# Nanobody mutations at an interface with a Moraxella gingipain domain-containing protein

The target was a gingipain domain-containing protein from Moraxella.

Target sequence (possibly a single domain): MGSLMNLGYCSTGVCESVWLALHLLESDYIGAYYVGDSGTDTSSIYGEDSPLAYSYESTPSVVNNGVAYYPIRLHFVGDMPIDESGEQINYVDFSQELLFNPITKEYQ

Starting nanobody, numbered sequentially along the chain: DVQLQESGGGSVQAGGSLTLSCTASGLTYRIRIMGWYRQAPGKERELIATIFMGGGTYYKDSVQGRFIITRDNTGDNTKSTVTLQMNRLKPEDTAVYYCNTYSTFFGFSTWGQGTRVTVSS

A model of the two together, with the target as the first chain:
Amino acid sequence: MGSLMNLGYCSTGVCESVWLALHLLESDYIGAYYVGDSGTDTSSIYGEDSPLAYSYESTPSVVNNGVAYYPIRLHFVGDMPIDESGEQINYVDFSQELLFNPITKEYQ
Amino acid sequence: DVQLQESGGGSVQAGGSLTLSCTASGLTYRIRIMGWYRQAPGKERELIATIFMGGGTYYKDSVQGRFIITRDNTGDNTKSTVTLQMNRLKPEDTAVYYCNTYSTFFGFSTWGQGTRVTVSS
Repeated sequence: MGSLMNLGYCSTGVCESVWLALHLLESDYIGAYYVGDSGTDTSSIYGEDSPLAYSYESTPSVVNNGVAYYPIRLHFVGDMPIDESGEQINYVDFSQELLFNPITKEYQ
Repeated sequence: DVQLQESGGGSVQAGGSLTLSCTASGLTYRIRIMGWYRQAPGKERELIATIFMGGGTYYKDSVQGRFIITRDNTGDNTKSTVTLQMNRLKPEDTAVYYCNTYSTFFGFSTWGQGTRVTVSS
């Protein structure tokens, strides 16, 4: 049993957000778990035609297979950095499935 | 690599206040989210507060209005100090508190060592 929450914030030309999975752990207790990036937009800083600008978002879906911590699929679309440097931006259209690791208590 | 150092834990009577601090270095522009988790004895670790690099915040309902997360960035945003001001503490707040960073691009988390908070009646 669970739901998804989008947690986002925009400041000074950058918008950023993430998906959290909310799971009922015990009768009164809800755990929150980072799932992945929900979107970032830097076009206001660099200008929309800049090769350094990027803007992407992800759309989540739950893979209901009868387990307590459902797998979550993120579908990424947009212009996205391909590594941590931020120097190469590619258009992407792909999906990633994230599984809950019950030992680490993280989606991976 | 990201380095995290936590401090400020201790014992306090119910109704009291404590301030936790977490210093982070080695941050990149891709590590935009920091937060605090806690783990009470016999419970799972839970996210209680989140702060974005730009200052936006999120709080779990059980701490909303009592806890305040703040963030001060330096070193061209490669360093940050994140503070959790905990007010009107209750025995239910007794836990080990962990500072955390989350890289939004690849889903990497880095965790601090934890600092213990004990609230007695």

All structures and binding outcomes described here were computational predictions, and none was measured experimentally.

## CDR2 and CDR3 contacts

Trial 1 combined G55S, Y58F and F105A and was predicted to bind far worse than the starting design, which remained the baseline. Binder Tyr58 had rested against target Met5 and Leu7, and Phe105 against target Met80, Pro81 and Ile82, while Gly55 only grazed target Tyr9. Removing the Phe105 ring plausibly cost hydrophobic contact, but the variant could not be placed reliably.

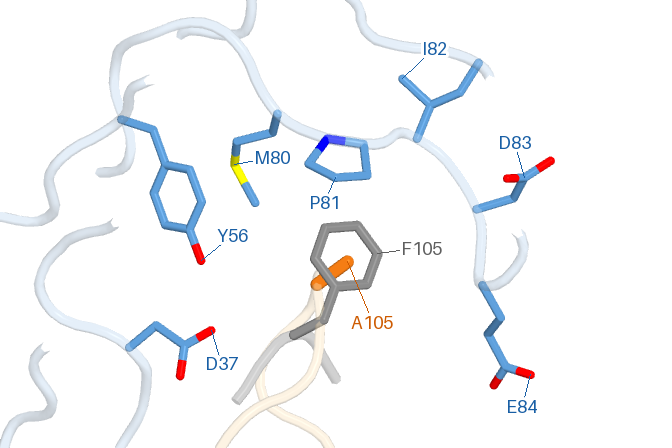
F105A near target Met80, Pro81 and Ile82, with the old side chain in gray, the new one in orange and target residues in blue. Throughout, dashed lines are the polar contacts of just the one model drawn; the text follows the consensus of the predictions, so the two can differ.

In trial 2, M53I, G107A and S109T decreased predicted affinity. Binder Met53 and Ser109 had only brushed target Glu16 and Glu106, respectively, and Gly107 had no lasting partner. These sparse contacts did not explain the loss, and the variant's pose was uncertain.

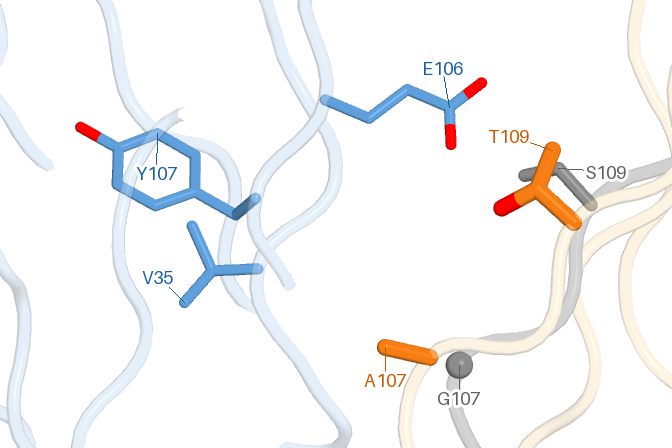
S109T and G107A with target Val35, Glu106 and Tyr107.

Trial 3 introduced R32K, F52T and Y102F, which together were expected to hurt. In the baseline, binder Arg32 formed a salt bridge with target Glu16, Phe52 covered target Leu7, Gly8, Tyr9 and Glu16, and Tyr102 lay against target Tyr34. Threonine may have been too small to replace Phe52, although no dependable pose was available to check this.

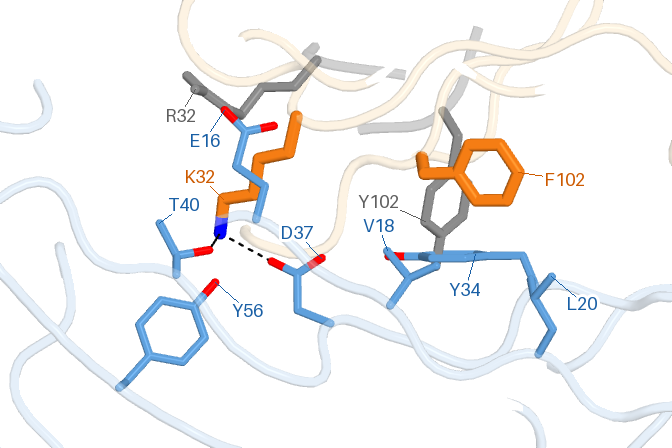
Y102F and R32K near target Glu16, Tyr34 and Asp37.

With F52N, T104Y and F105N, trial 4 was expected to give a much weaker binder. Both phenylalanines had packed against partly nonpolar target surfaces, which small polar amides would probably cover poorly. Binder Thr104, beside target Asp37, also became much bulkier. The new contacts were unresolved.

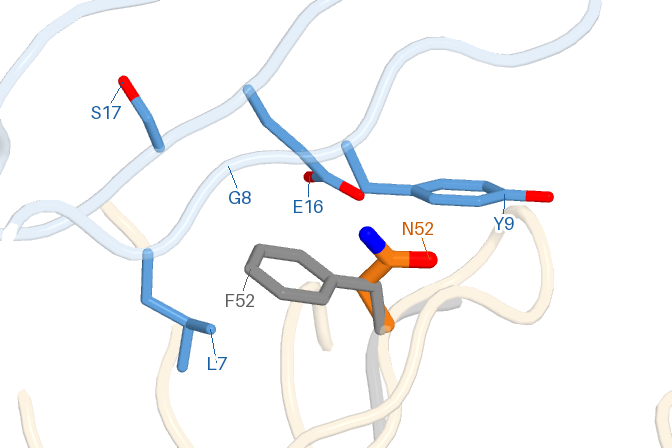
F52N, overlaid on the baseline pose, with target Leu7, Gly8, Tyr9 and Glu16.

## CDR1, CDR2 and the strands around target Glu16

Trial 5 tested R32D, G56D and Y102R, and predicted affinity decreased sharply. Aspartate at binder position 32 would face target Glu16 with a like charge, possibly turning a salt bridge into repulsion. The other mutations put charges near target Tyr9 and Tyr34. The complex was not modelled with confidence, and the three effects could not be separated.

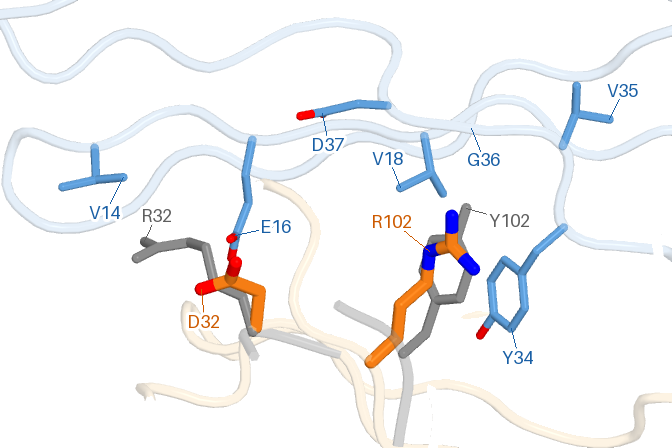
Y102R and R32D, superimposed on the baseline pose, with target Glu16, Tyr34 and Asp37.

Trial 6 carried R32K, T50I and F106Q and was predicted to bind better, becoming the baseline. Whereas binder Arg32 had paired with target Glu16, Lys32 formed a salt bridge with target Asp37. It also packed against target Glu16 and Val18 and hydrogen-bonded to Thr40 and the backbone of Ser17 and Gly39, an oxygen-rich site suited to an ammonium group. Binder Arg30 took over the Glu16 salt bridge.

Binder position 50 exchanged its contacts with target Leu7 and Tyr34 for packing against Leu20, while Gln106 lost the phenylalanine's contacts with target Asp83 and Glu84. The lysine network was a plausible source of the gain, but R32K was not isolated and had also been part of the unfavorable trial 3.

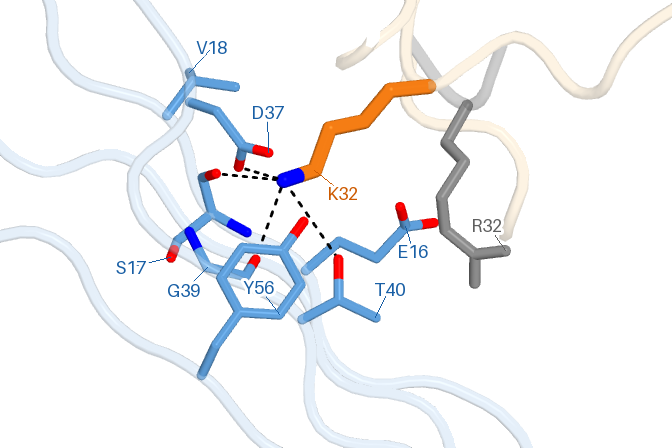
R32K among target Glu16, Ser17, Asp37, Gly39 and Thr40.

R30Y, G56A and Y58M, in trial 7, were expected to hurt considerably. Tyrosine could not reproduce the salt bridge from binder Arg30 to target Glu16, and methionine removed the ring that had lain on target Met5 and Leu7. Binder Gly56 had scarcely reached target Tyr9. With no trustworthy pose, the cause remained tentative.

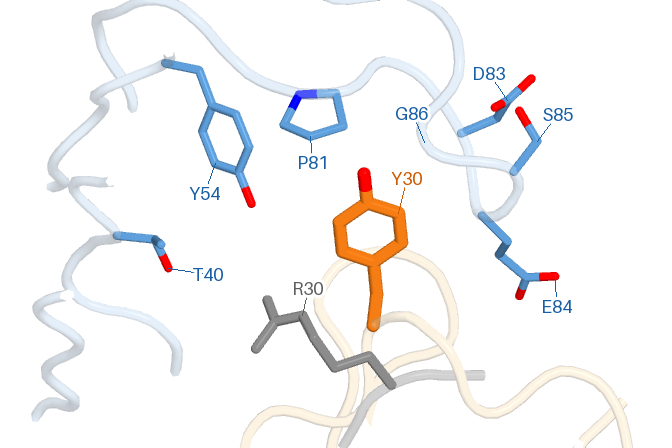
R30Y near target Thr40, Tyr54, Asp83 and Glu84.

Trial 8 combined G54H, G56F and F105R and was predicted to bind worse. Two binder glycines near target Tyr9 gained large side chains, which may have strained the CDR2 loop. Arginine also replaced a ring that had packed along target Met80 through Glu84. The variant's placement was uncertain.

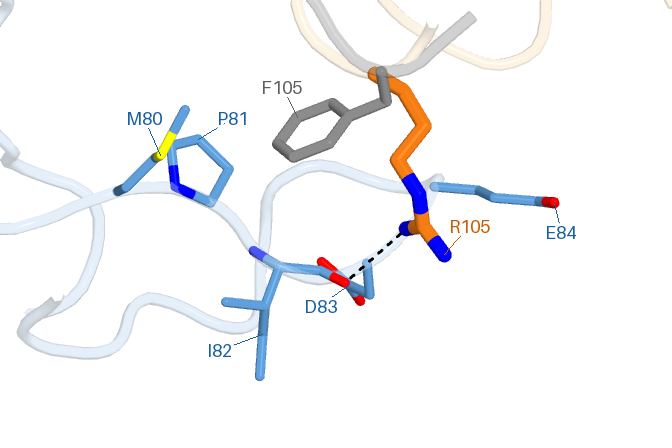
F105R beside target Met80 through Glu84.

In trial 9, K32F alone decreased predicted affinity. Although no reliable pose emerged, a phenyl ring could supply neither the salt bridge to target Asp37 nor the lysine's hydrogen bonds. This suggested that those polar interactions mattered.

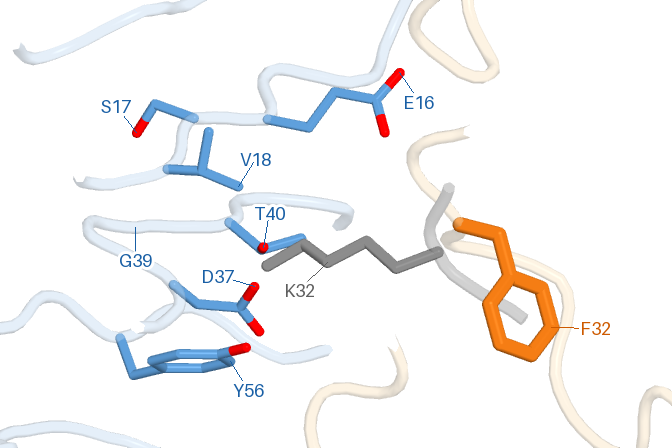
K32F with target Glu16, Ser17, Asp37 and Thr40.

The trial 10 variant, with K32Q, G55N and G56M, was expected to be a far weaker binder. Glutamine could donate hydrogen bonds but lacked the charge to pair with target Asp37. Replacing two binder glycines at the edge of target Tyr9 may have added to the penalty, though the new geometry could not be established.

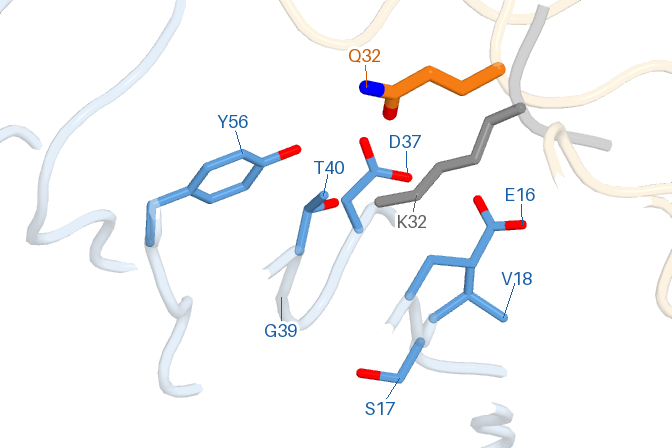
K32Q with target Ser17, Asp37, Gly39 and Thr40.

## The face around target Leu7, Tyr34 and Glu106

Trial 11 introduced I33L, F52L and Y102H; predicted affinity increased, and all three were carried forward. Binder Leu33 kept the contact with target Tyr34 and added Val18. Leu52 touched less of the target than phenylalanine had, but retained Leu7, Gly8 and Val18, and binder His102 stayed against target Tyr34. Elsewhere, binder Tyr58 reached target Ala32, and Ser109 hydrogen-bonded to target Glu106. The leucines may have fitted this nonpolar strand surface better, but no single mutation could be credited.

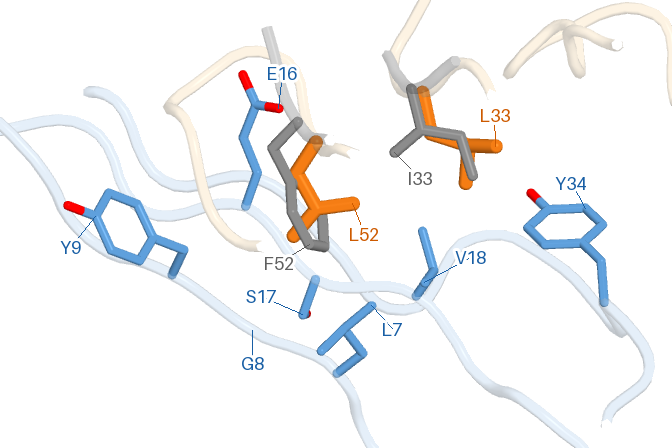
F52L and I33L with target Leu7, Gly8, Val18 and Tyr34.

S109T, the only mutation in trial 12, was expected to help and joined the baseline. Binder Thr109 lost the serine's hydrogen bond to target Glu106 and made no persistent contact, while binder Lys32 and Leu33 lost some packing. The contacts did not account for the improvement.

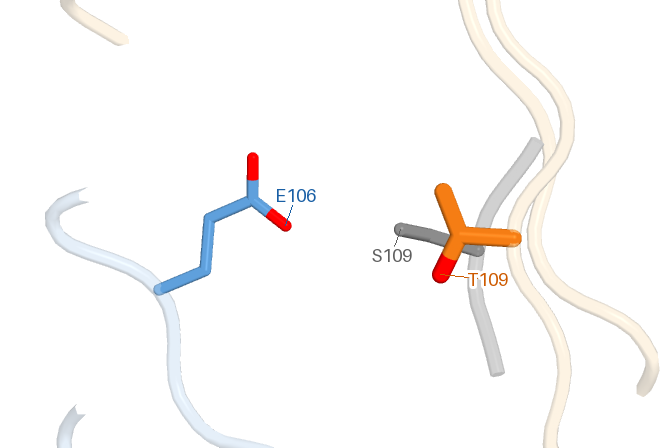
S109T and target Glu106.

Trial 13 tested M53R, which left predicted affinity essentially unchanged and was not retained. Binder Met53 had no stable partner in this baseline, and Arg53 only skimmed target Glu16. A nearby opposite charge apparently offered little without a formed salt bridge.

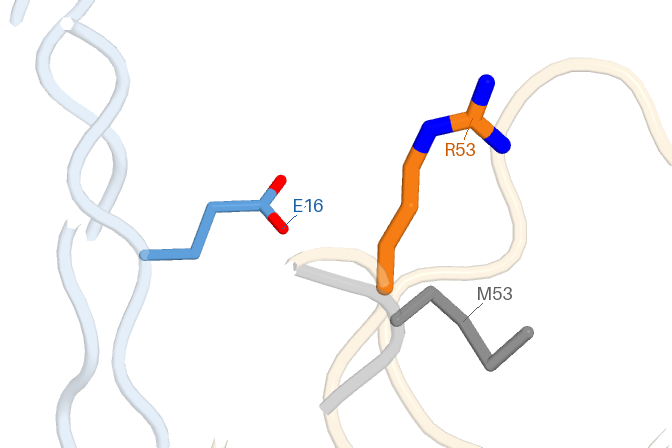
M53R and target Glu16.

## The target Met80–Ser85 segment and the strand contacts

Trial 14, comprising Y29S, H102Y and F105P, was predicted to bind worse. Binder Tyr29 had packed against target Glu84 and Ser85. Phe105 had contacted target Tyr56, Met80, Pro81, Asp83 and Glu84, with a hydrogen bond from its backbone to Glu84. Neither Ser29 nor Pro105 held a steady contact, and binder Arg30 lost its salt bridge. Because Tyr102 still met target Tyr34, the other two mutations were the likelier causes.

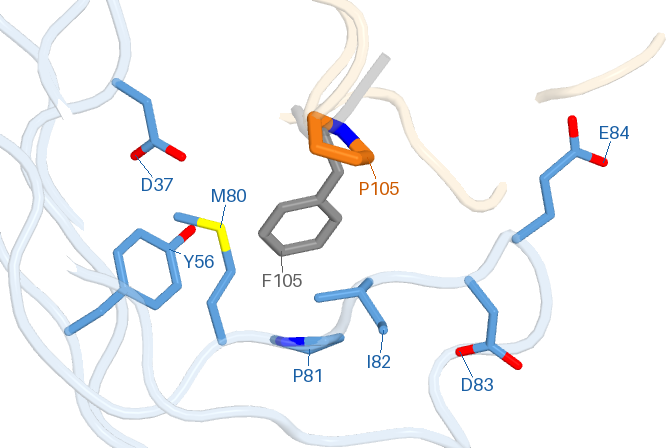
F105P near target Tyr56, Met80, Pro81 and Glu84.

Y29R, L33F and Y58E in trial 15 greatly decreased predicted affinity. Binder Tyr58 had spanned target Met5, Leu7, Leu20 and Ala32, whereas Glu58 reached only Leu7, and its charge probably suited this hydrophobic patch poorly. Arg29 made only glancing contact with target Glu84 and Ser85, while Phe33 remained on target Tyr34. The salt bridges from binder Arg30 and Arg45 also disappeared.

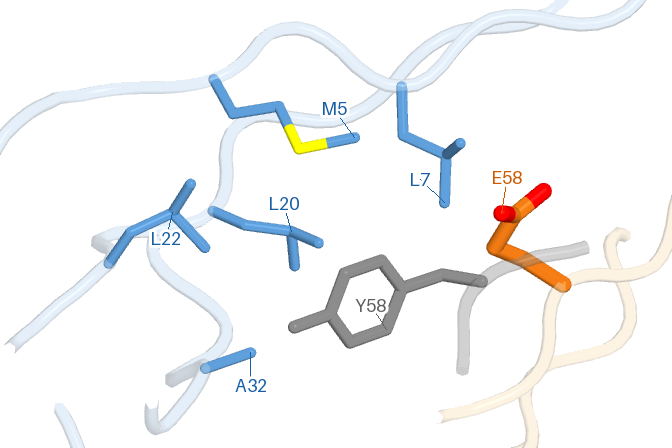
Y58E with target Met5, Leu7, Leu20, Leu22 and Ala32.

Trial 16 combined L52R, S103I and Q106S and was expected to yield a much weaker binder. Arginine brought a charge to where binder Leu52 had met target Leu7, Gly8 and Val18. Isoleucine removed the hydroxyl of binder Ser103, which had hydrogen-bonded to target Glu84, and Q106S shortened another Glu84 neighbor. Any of these might have contributed, and no convincing pose was obtained.

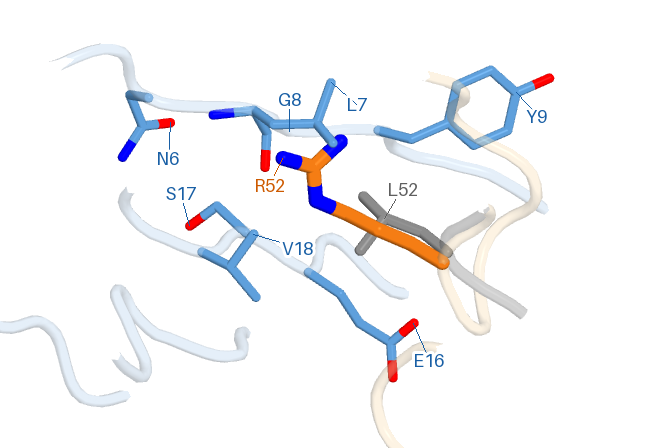
L52R, placed on the baseline pose, with target Leu7, Gly8 and Val18.

In trial 17, I50T, M53R and F105V increased predicted affinity and were kept. Binder Val105 retained target Met80 but left the phenylalanine's other partners for target Asp37, Phe76 and Phe94, and its backbone hydrogen-bonded to Asp37. Binder Arg53 now formed the salt bridge with target Glu16 in place of Arg30, and Tyr29 gained hydrogen bonds to the backbone of target Glu84 and Ser85. The restored Thr50 only grazed target Leu7, where isoleucine had packed against Leu7 and Leu20. Since M53R alone had been neutral, the gain may have come from valine's new hydrophobic setting or from the combination.

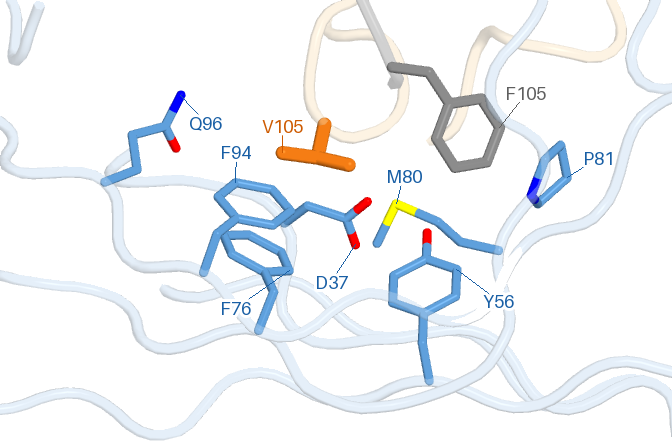
F105V among target Asp37, Phe76, Met80 and Phe94.

## The interface as a whole

The trial 17 design was the best overall and was predicted to bind far better than the start, with moderate confidence in its modelled interface. It carried R32K, I33L, F52L, M53R, Y102H, F105V, F106Q and S109T.

Final sequence: DVQLQESGGGSVQAGGSLTLSCTASGLTYRIKLMGWYRQAPGKERELIATILRGGGTYYKDSVQGRFIITRDNTGDNTKSTVTLQMNRLKPEDTAVYYCNTHSTVQGFTTWGQGTRVTVSS

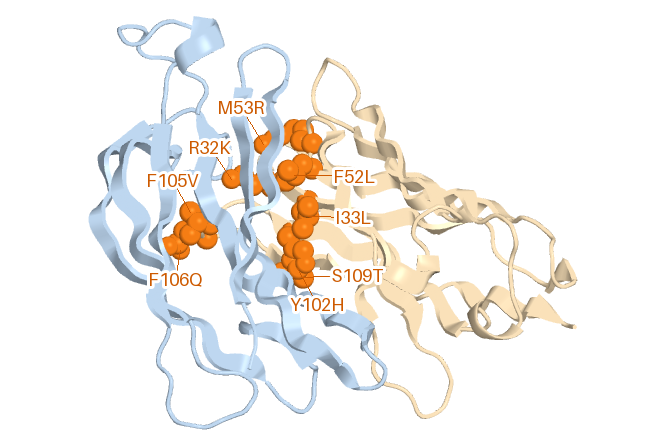
The final complex, with the target in pale blue, the binder in pale orange and side chains that differ from the start as orange spheres.

The predictions favored lysine at binder position 32, engaging target Asp37 and the surrounding hydrogen-bond acceptors, together with an arginine at 30 or 53 paired with target Glu16. On the strand surface, they favored binder leucines at 33 and 52 near target Val18, Tyr58 over the hydrophobic patch around target Leu7, and a ring at 102 against target Tyr34. Binder position 105 was best served by a hydrophobic side chain near target Met80, and position 29 by tyrosine along target Glu84 and Ser85. Framework Glu44 and Arg45, never mutated, added salt bridges to target Lys105 and Glu106.

The predictions disfavored variants that removed the positive charge at binder position 32, put polar or charged residues at 52 or glutamate at 58, replaced the CDR2 glycines at 54–56, or placed alanine, proline or a polar side chain at 105. Most of these preferences were inferred from combined mutations and were therefore tentative for any one position.